Minibinder variants against a HEPN domain-containing protein

The starting design is a 71-residue minibinder that lays two helices against the C-terminal helix of its target, a HEPN domain-containing protein from Alphaproteobacteria. The target sequence may cover only one domain of that protein.

Target: MKTTFAHGAMIDDLATAAVCLGRQFHKDAHAIHLGGNSRDFGFVERTLCRLAERDPFDPRDDASLEALKGILEADLRSEVIKVERRFFETHYDASGQHGEVRDCPVYSERGEALLAVQTTFEQFLSARAQTLDRVAAERALQRLFAS

Starting design: GYVRRTRELRREVRRSPNSEVITLVVLEQLEPQARGLRDRISPDEFRRVMRLVDEILRELRAQLRRIRAAQ

Here is the predicted structure of the unmutated complex.
């Protein structure tokens, strides 16, 4: 990852990753009709269009991105077809096997696809947040010594 | 002045959890930038800035270790 102090634009692997992940999320969310089974579809489509045509790093979009996260979680919940109890081993030692039983959702085919969309979205949000954090830190250091 | 600004940076570092990205940016860039002040401010002010910088760098190195241990 290359960055410069305050004075120029450079290709940045983290920022490039955020742009690419955002484009992938937009494509996948549209293809799966995110929010399409609810009144949220209009909001999703308007938000995706705005994000595709504007700076993906604008912090004024934080609320809209948080709302999309909630809509995706809601769509996922609607695709649970059953809940299975499964044992998850945490460790094994001289006294035996240790772990816990957890309730695990089983998803429809659309639900499995939504999990992949959620992964892309979470990676996008992480790369975006890290890009914003880096820019803020660089600007703060530059301002510290500017005068 | 620069002592006040550096003290404010130390306060920000102490008050907020920092991401690995922020920590690495400051670890790499703070000392070279602060050393650029040497010929622009009094020797007394420069010494005070560099003392604060050293404190900040120690805290950030410890913070980086904690971040990486949690991964």
């Amino acid at each position: 990852m290359k960055t410069t102090f305050a004075h120029g634009a450079m290709i940045d692997d983290l920022a490039t990753a955020a742009v690419c992940l955002g484009r992938q999320f937009h494509k996948d969310a549209h293809a799966i009709h995110l929010g399409g089974n609810s009144r949220d579809f209009g909001f999703v489509e308007r938000t995706l269009c705005r994000l595709a045509e504007r700076d993906p790093f604008d912090p004024r979009d934080d609320a809209s991105l948080e709302a999309l996260k909630g809509i995706l979680e809601a769509d996922l919940r609607s695709e649970v077809i059953k809940v299975e109890r499964r044992f998850f081993e945490t460790h094994y030692d001289a006294s035996g096997q240790h772990g816990e039983v957890r309730d695990c959702p089983v998803y429809s085919e659309r639900g499995e696809a939504l999990l992949a969309v959620q992964t892309t979205f979470e990676q996008f949000l992480s790369a975006r947040a890290q890009t914003l954090d880096r820019v803020a830190a660089e600007r703060a250091l530059q301002r510290l010594f500017a005068s | 002045g620069y002592v006040r600004r550096t003290r404010e940076l130390r306060r920000e570092v102490r008050r907020s959890p920092n991401s690995e990205v922020i920590t690495l940016v400051v670890l790499e860039q703070l000392e070279p930038q602060a050393r650029g002040l040497r010929d622009r401010i009094s020797p007394d002010e420069f010494r005070r800035v560099m003392r604060l910088v050293d404190e900040i760098l120690r805290e950030l190195r410890a913070q980086l270790r904690r971040i990486r241990a949690a991964q």

The binder's second helix supplies most of the interface. Its V21, I22 and V25 cover a stretch of the target made up of Q130, D133, R134, A137 and E138. Farther along, binder V26 and L30 meet target L141, and binder L30, Q33, A34 and L37 gather around target F145, whose backbone takes a hydrogen bond from binder R40. From the binder's first helix, Y2 also reaches target F145, while R5 and L9 rest on target L144, with R5 hydrogen-bonding to its backbone.

Every structure and outcome here is a model's prediction, not an experimental result. Each variant is built on and compared with the baseline, meaning the best design so far, and all mutations are in the binder.

1. The V21F variant's predicted grip on the target is looser than the starting design's. In the binder's second helix, V21 fits against target Q130 and R134, but with phenylalanine there the binder cannot be placed reliably. A plausible reading is that the ring is too bulky for a spot that suits a compact side chain. V21 stays.

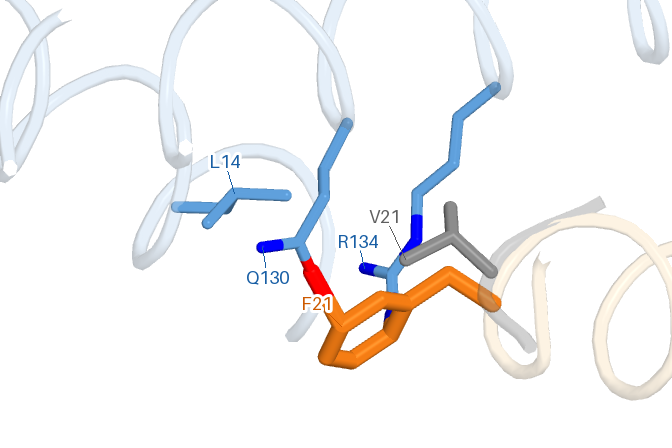
V21F near target L14, Q130 and R134, with the old side chain in gray, the new one in orange and target residues in blue. In every panel, a dashed line is a polar contact in that particular model; the text goes by what most predictions agree on, which may be fewer bonds.

2. Q29Y, when placed in the baseline, shifts predicted binding unfavorably. Q29, midway along the binder's second helix, only grazes target F5, E138 and L141. The tyrosine variant has no dependable bound arrangement, so it is only an inference that a rigid aromatic group fits this partly charged surface poorly. The starting design remains the baseline.

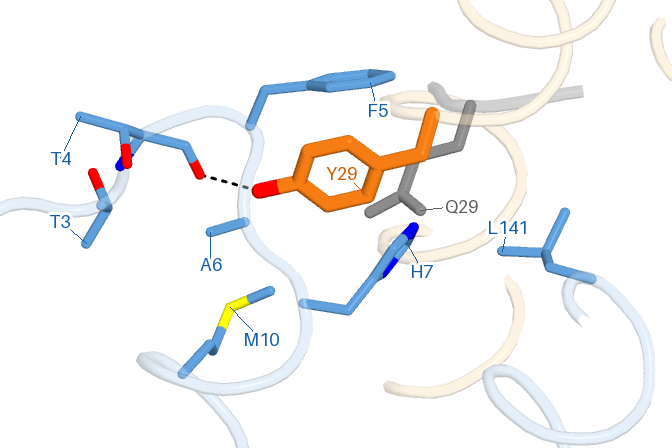
Q29Y with target T3, T4, F5, A6, H7, M10 and L141.

3. My guess from the prediction is that I22R strengthens binding. Isoleucine at this second-helix position lies against target D133 and A137, whereas arginine keeps only the A137 contact, so the contacts do not explain the gain. Arginine is longer, lacks isoleucine's branch next to the backbone and generally suits a helix better, and its charge may be welcome near the target's acidic D133. I22R is carried forward.

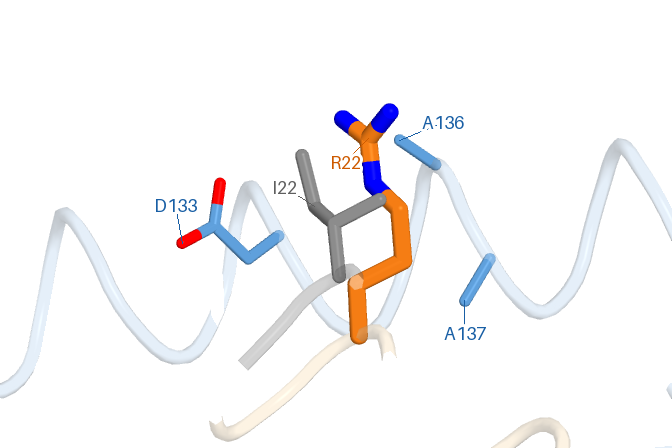
I22R beside target D133, A136 and A137.

4. The E28L variant's modelled grip is no tighter or looser than before. Glutamate and leucine at this second-helix position both just brush target H7. A hydrogen bond appears between binder R40 and target S147 without a clear benefit. Position 28 seems too peripheral for its charge to matter much, and the baseline keeps E28.

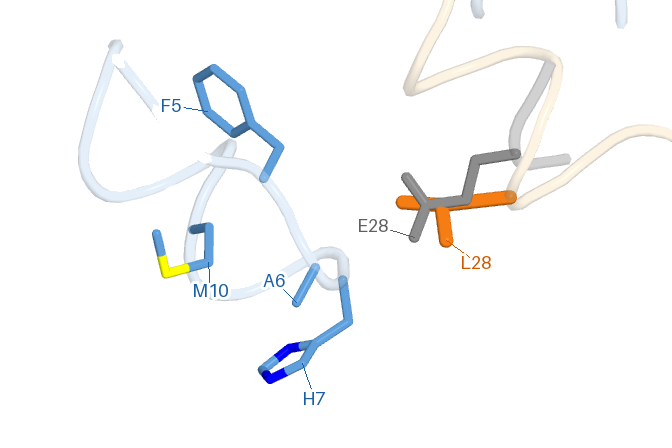
E28L with target F5, A6, H7 and M10.

5. S16Y/Q29R, added to the baseline, shifts computed binding favorably. Neither serine nor tyrosine at loop position 16 holds a steady contact with the target. Binder Q29 leans on target L141 in this baseline, and arginine keeps that contact while also lying against target E138 and forming a salt bridge with it. Binder R22 gains contact with target D133 as well. The new charge pair plausibly outweighs the nearby positive charge of target R134, though the two mutations are not tested apart. Both are carried forward, alongside I22R.

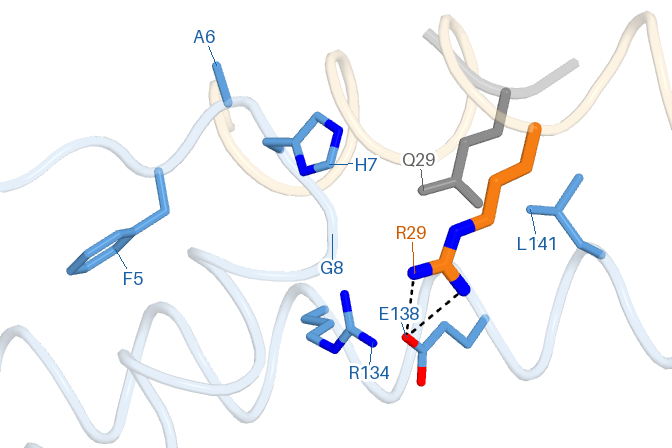
Q29R among target F5, A6, H7, G8, R134, E138 and L141.

6. I expect S19K to weaken binding greatly. S19 sits in the loop between the binder's first two helices and hydrogen-bonds to target D133. With lysine, no trustworthy complex emerges. Although lysine could in principle pair with aspartate, its long chain probably cannot reproduce the close geometry of a serine hydroxyl. S19 is retained.

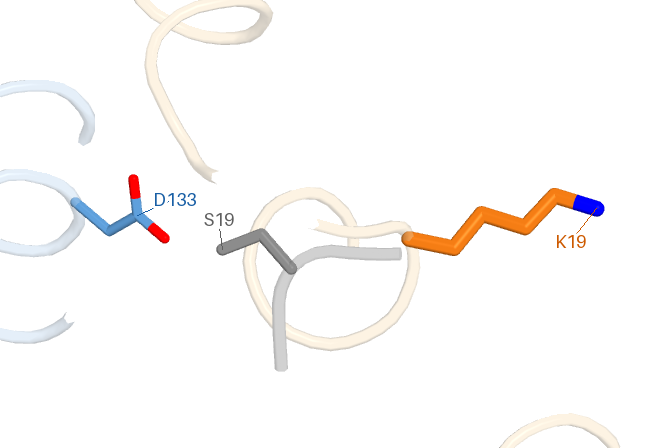
S19K laid onto the earlier design's pose, with target D133.

7. The R5N/L24F variant's predicted grip is far looser than the baseline's. R5, in the binder's first helix, lies along target L144 and hydrogen-bonds to the backbone of target L144 and A146, while L24 in the second helix has no lasting target contact. The variant's position on the target is uncertain. Asparagine is probably too short to replace arginine's backbone bonds, but a cost from L24F cannot be excluded. Neither mutation is kept.

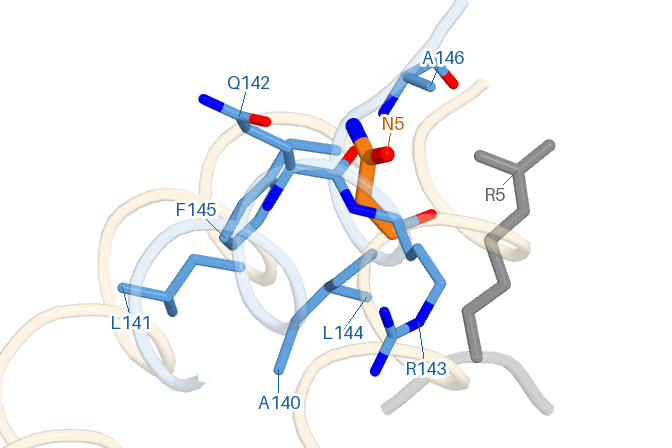
R5N laid onto the earlier design's pose, with target residues A140 through A146.

8. E28T/Q33V, introduced into the baseline's second helix, moves predicted binding in an unfavorable direction. T28 skims target H7, where E28 has no steady contact, and V33 meets target F145 as glutamine does. The larger changes are in the binder's first helix: Y2 leaves target F145, L9 leaves target L144, and R5 trades its backbone hydrogen bond at target L144 for one at R143. The pair may disturb how that helix sits, although neither mutation can be singled out. The baseline stands.

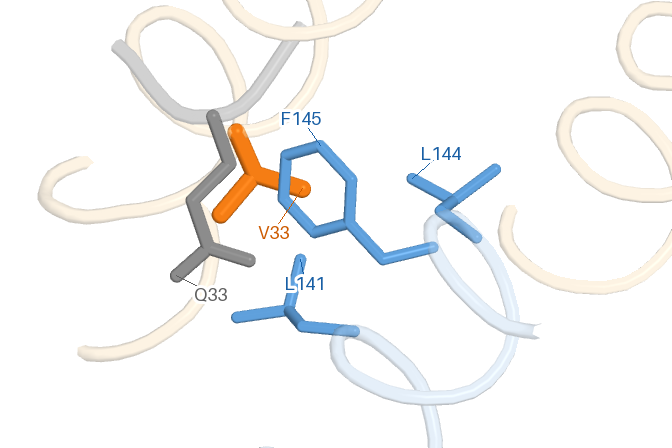
Q33V with target L141, L144 and F145.

9. My guess from the model is that R5W/Q33W weakens binding severely. In the baseline, R5 holds the backbone of target L144 and A146, and Q33 rests against target F145. With tryptophan at both positions, the binder finds no well-defined placement. Two large rings may crowd the end of the target helix, and tryptophan cannot match arginine's spread of hydrogen-bond donors. Both mutations are dropped.

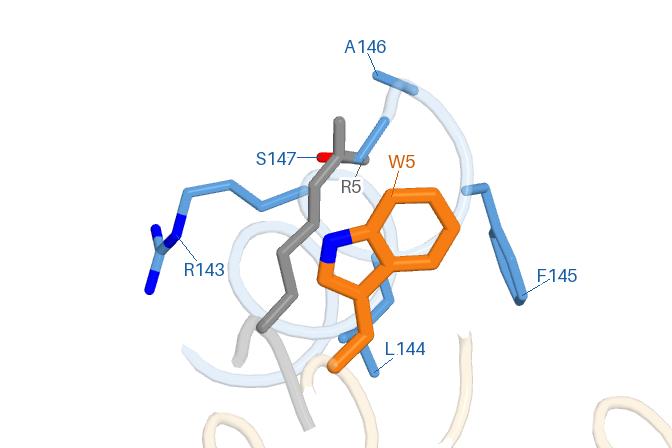
R5W with target R143, L144, F145, A146 and S147.

10. The R22F variant's computed grip is tighter than before. Binder R22 contacts target D133 and A137 and, in this baseline, forms a salt bridge with D133. Phenylalanine gives up that bridge and covers target A136 and A137, whose small methyl side chains probably leave a flat, nonpolar patch suited to a ring. Binder Y16 now meets target D133 and A136, and binder E12 reaches target A140. In exchange, binder Y2 loses target F145 and its hydrogen bond to the A146 backbone, and binder R29 lies less closely against target E138, though their salt bridge remains. The baseline now carries Y16, F22 and R29.

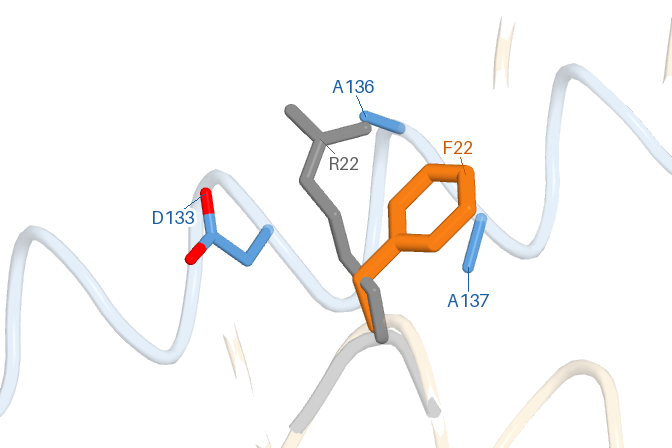
R22F beside target D133, A136 and A137.

11. F22V/Q33I, when placed in this baseline, shifts modelled binding unfavorably. V22 touches target D133 and A137 but no longer covers A136. I33 extends glutamine's contact with target F145 to L141 and L144, and binder L9 also gains target L141. However, binder R5 loses its bond to the target L144 backbone, binder E12 its salt bridge with target R143, and binder S19 its snug fit against target D133. Valine, branched like the original isoleucine, may cover the alanine patch too poorly, but Q33I could share the blame. Neither is adopted.

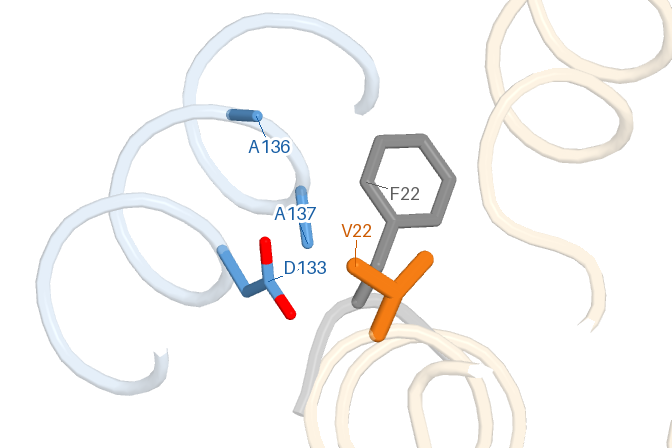
F22V with target D133, A136 and A137.

12. I expect R5W/Q33V to weaken binding. W5 rests on target R143, giving up arginine's contact with L144 and its bonds to the target backbone. V33 touches target L144 as well as the F145 that glutamine meets. Binder L9 comes off target L144, and the salt bridges from binder E12 to target R143 and from binder R29 to target E138 disappear. The new nonpolar contacts apparently do not repay these losses, and the baseline is unchanged.

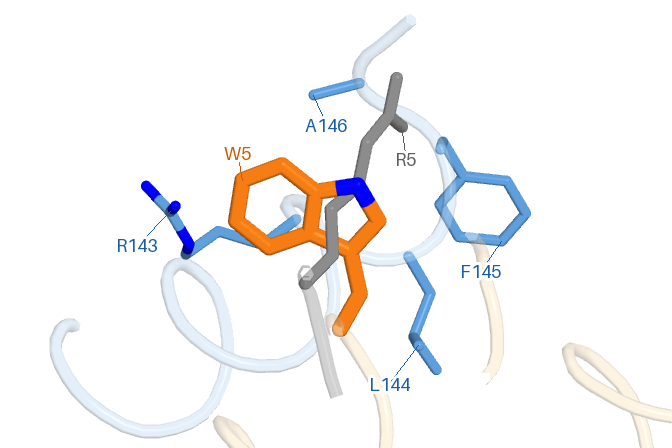
R5W, from the R5W/Q33V variant, with target R143, L144, F145 and A146.

13. The T6L variant's predicted grip is about the same as before. Threonine in the binder's first helix hardly reaches target L144, while leucine makes full contact with it, and binder F22 gains target D133. At the same time, binder Y2 and L9 lose target L144, and binder E12 loses its contact with target A140. Leucine seems to take over surface that its neighbors already cover, with no net benefit. T6 stays.

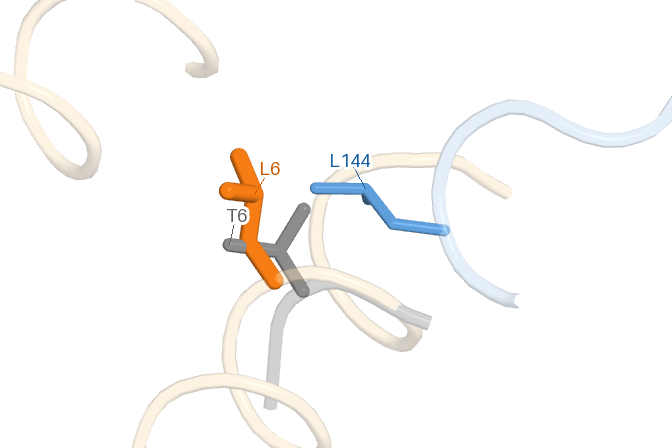
T6L with target L144.

14. Y16F, placed in the baseline, leaves computed binding about where it was. Both rings at this loop position lie against target D133 and A136. Because the mutation removes only the hydroxyl, the result suggests that whatever the tyrosine contributes comes from its ring. The baseline keeps Y16.

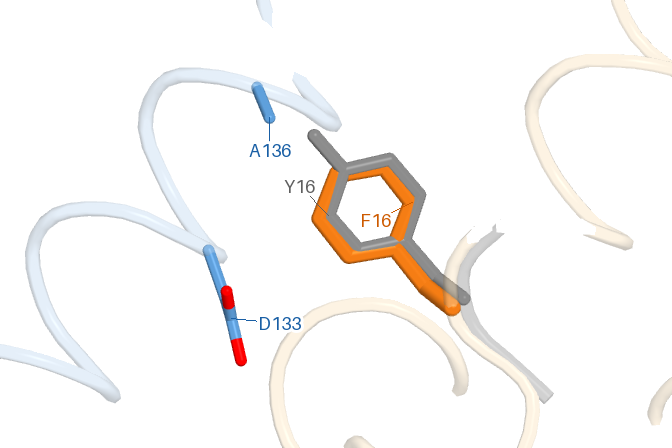
Y16F with target D133 and A136.

15. My guess from the prediction is that R29K leaves binding essentially unchanged. Lysine preserves both the salt bridge with target E138 and the contact with target L141. This second-helix position appears to suit a positive charge on a long, flexible chain, which arginine and lysine offer and the tyrosine tried earlier does not. R29 is retained.

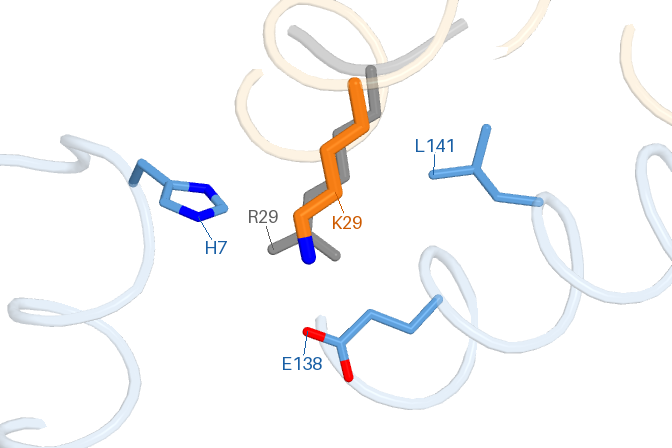
R29K with target H7, E138 and L141.

16. The S19D/V25L variant's modelled grip is much looser than before. In the baseline, loop residue S19 hydrogen-bonds to target D133, and V25 in the second helix sits against target A137. The variant yields no reliable bound structure. Aspartate would put a negative charge beside target D133, and leucine may overfill the space at A137. Either could be responsible, though S19K already shows that the loop position is sensitive. Both are set aside.

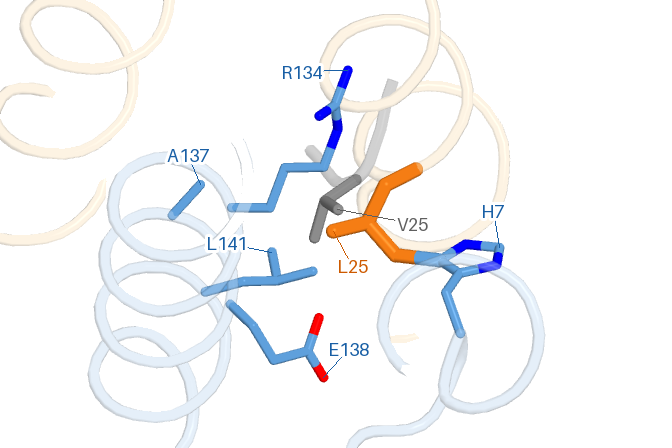
V25L with target H7, R134, A137, E138 and L141.

17. Y2M/E12K, made in the baseline's first helix, leaves predicted binding roughly where it was. Methionine takes over tyrosine's contact with target L144. Binder E12 rests on target A140 and pairs with target R143, whereas lysine only grazes A140 and forms no such pair. That salt bridge therefore looks dispensable, unless a gain from methionine hides its loss. Neither mutation is carried forward.

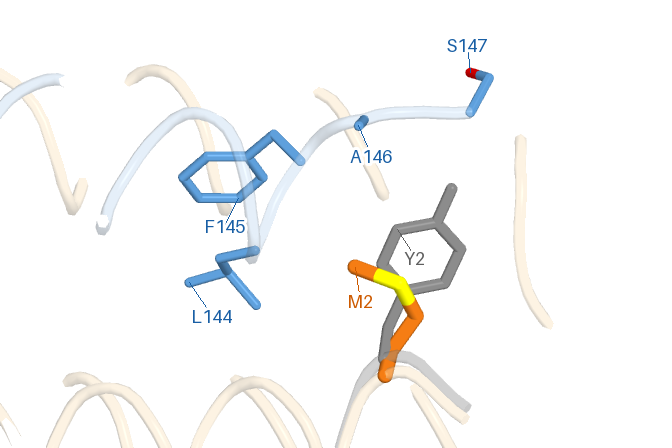
Y2M with target L144, F145, A146 and S147.

18. I expect S19R/L30Y to weaken binding sharply. It replaces the loop serine that bonds to target D133 and the second-helix leucine that nestles against target L141 and F145, and the model cannot place the resulting binder with any certainty. Arginine may be too long for position 19, as lysine seems to be, and tyrosine brings bulk and a polar hydroxyl into a hydrophobic contact. Their effects cannot be separated, and the baseline stands.

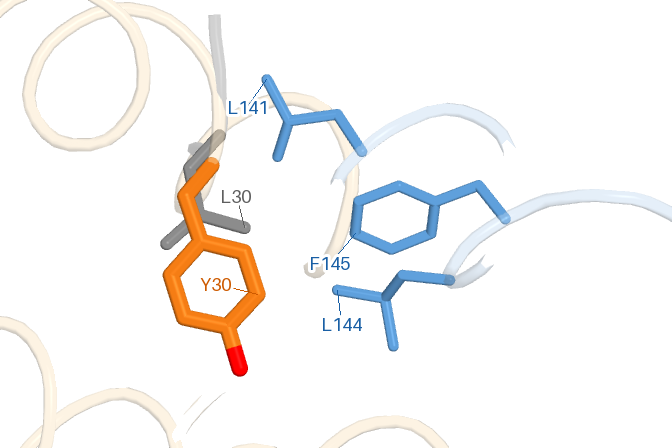
L30Y with target L141, L144 and F145.

19. The R5W/Q33F variant's computed grip is far looser than the baseline's. The mutations remove the arginine that bonds to the backbone of target L144 and A146 and the glutamine beside target F145, and no convincing complex results. Tryptophan at position 5 is paired with an aromatic residue at 33 here and in variant 9, and both fall further behind their baselines than R5W/Q33V does. This suggests that a large ring at 33 adds a cost, at least alongside W5. Neither mutation is kept.

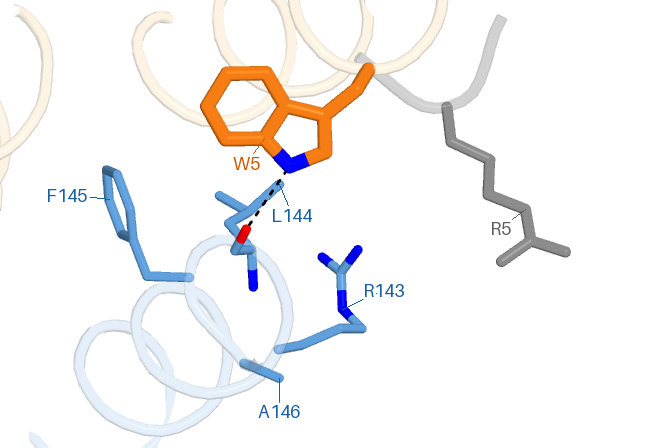
R5W, from the R5W/Q33F variant, with target R143, L144, F145 and A146.

The best design overall is variant 10, which differs from the start by S16Y/I22F/Q29R. Its predicted binding ranks far above the starting design's, and its interface is modelled with confidence.

Final design: GYVRRTRELRREVRRYPNSEVFTLVVLERLEPQARGLRDRISPDEFRRVMRLVDEILRELRAQLRRIRAAQ

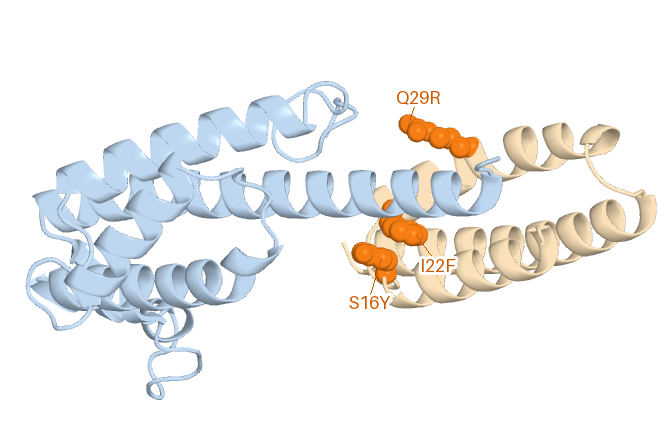
The whole final complex, with the target in pale blue, the binder in pale orange and the side chains that differ from the start as orange spheres.

The predictions favor a binder that covers the nonpolar face of the target's C-terminal helix and meets the polar groups along its edges. Binder L30, Q33, A34 and L37 surround target F145, with L30 also on L141, while binder Y2, R5 and L9 cover target L144. Over target A136 and A137, phenylalanine at position 22 does better than arginine, which does better than isoleucine. Either tyrosine or phenylalanine serves at nearby position 16. For polar contacts, the favored residues are a small serine at 19 for target D133, arginine or lysine at 29 for target E138, and arginine at 5 for the backbone at the end of the target helix.

The predictions disfavor phenylalanine in place of the compact valine at binder position 21, tyrosine at 29 and charged replacements for S19. Every variant that alters binder R5, V25, L30 or Q33 also does worse, although these changes all come in pairs, so their individual costs are uncertain. Binder positions 2, 6 and 12 tolerate the changes tried, as does leucine at 28, without any clear gain. Added bulk appears to pay over the target's alanine patch and is best avoided where the binder already fits closely.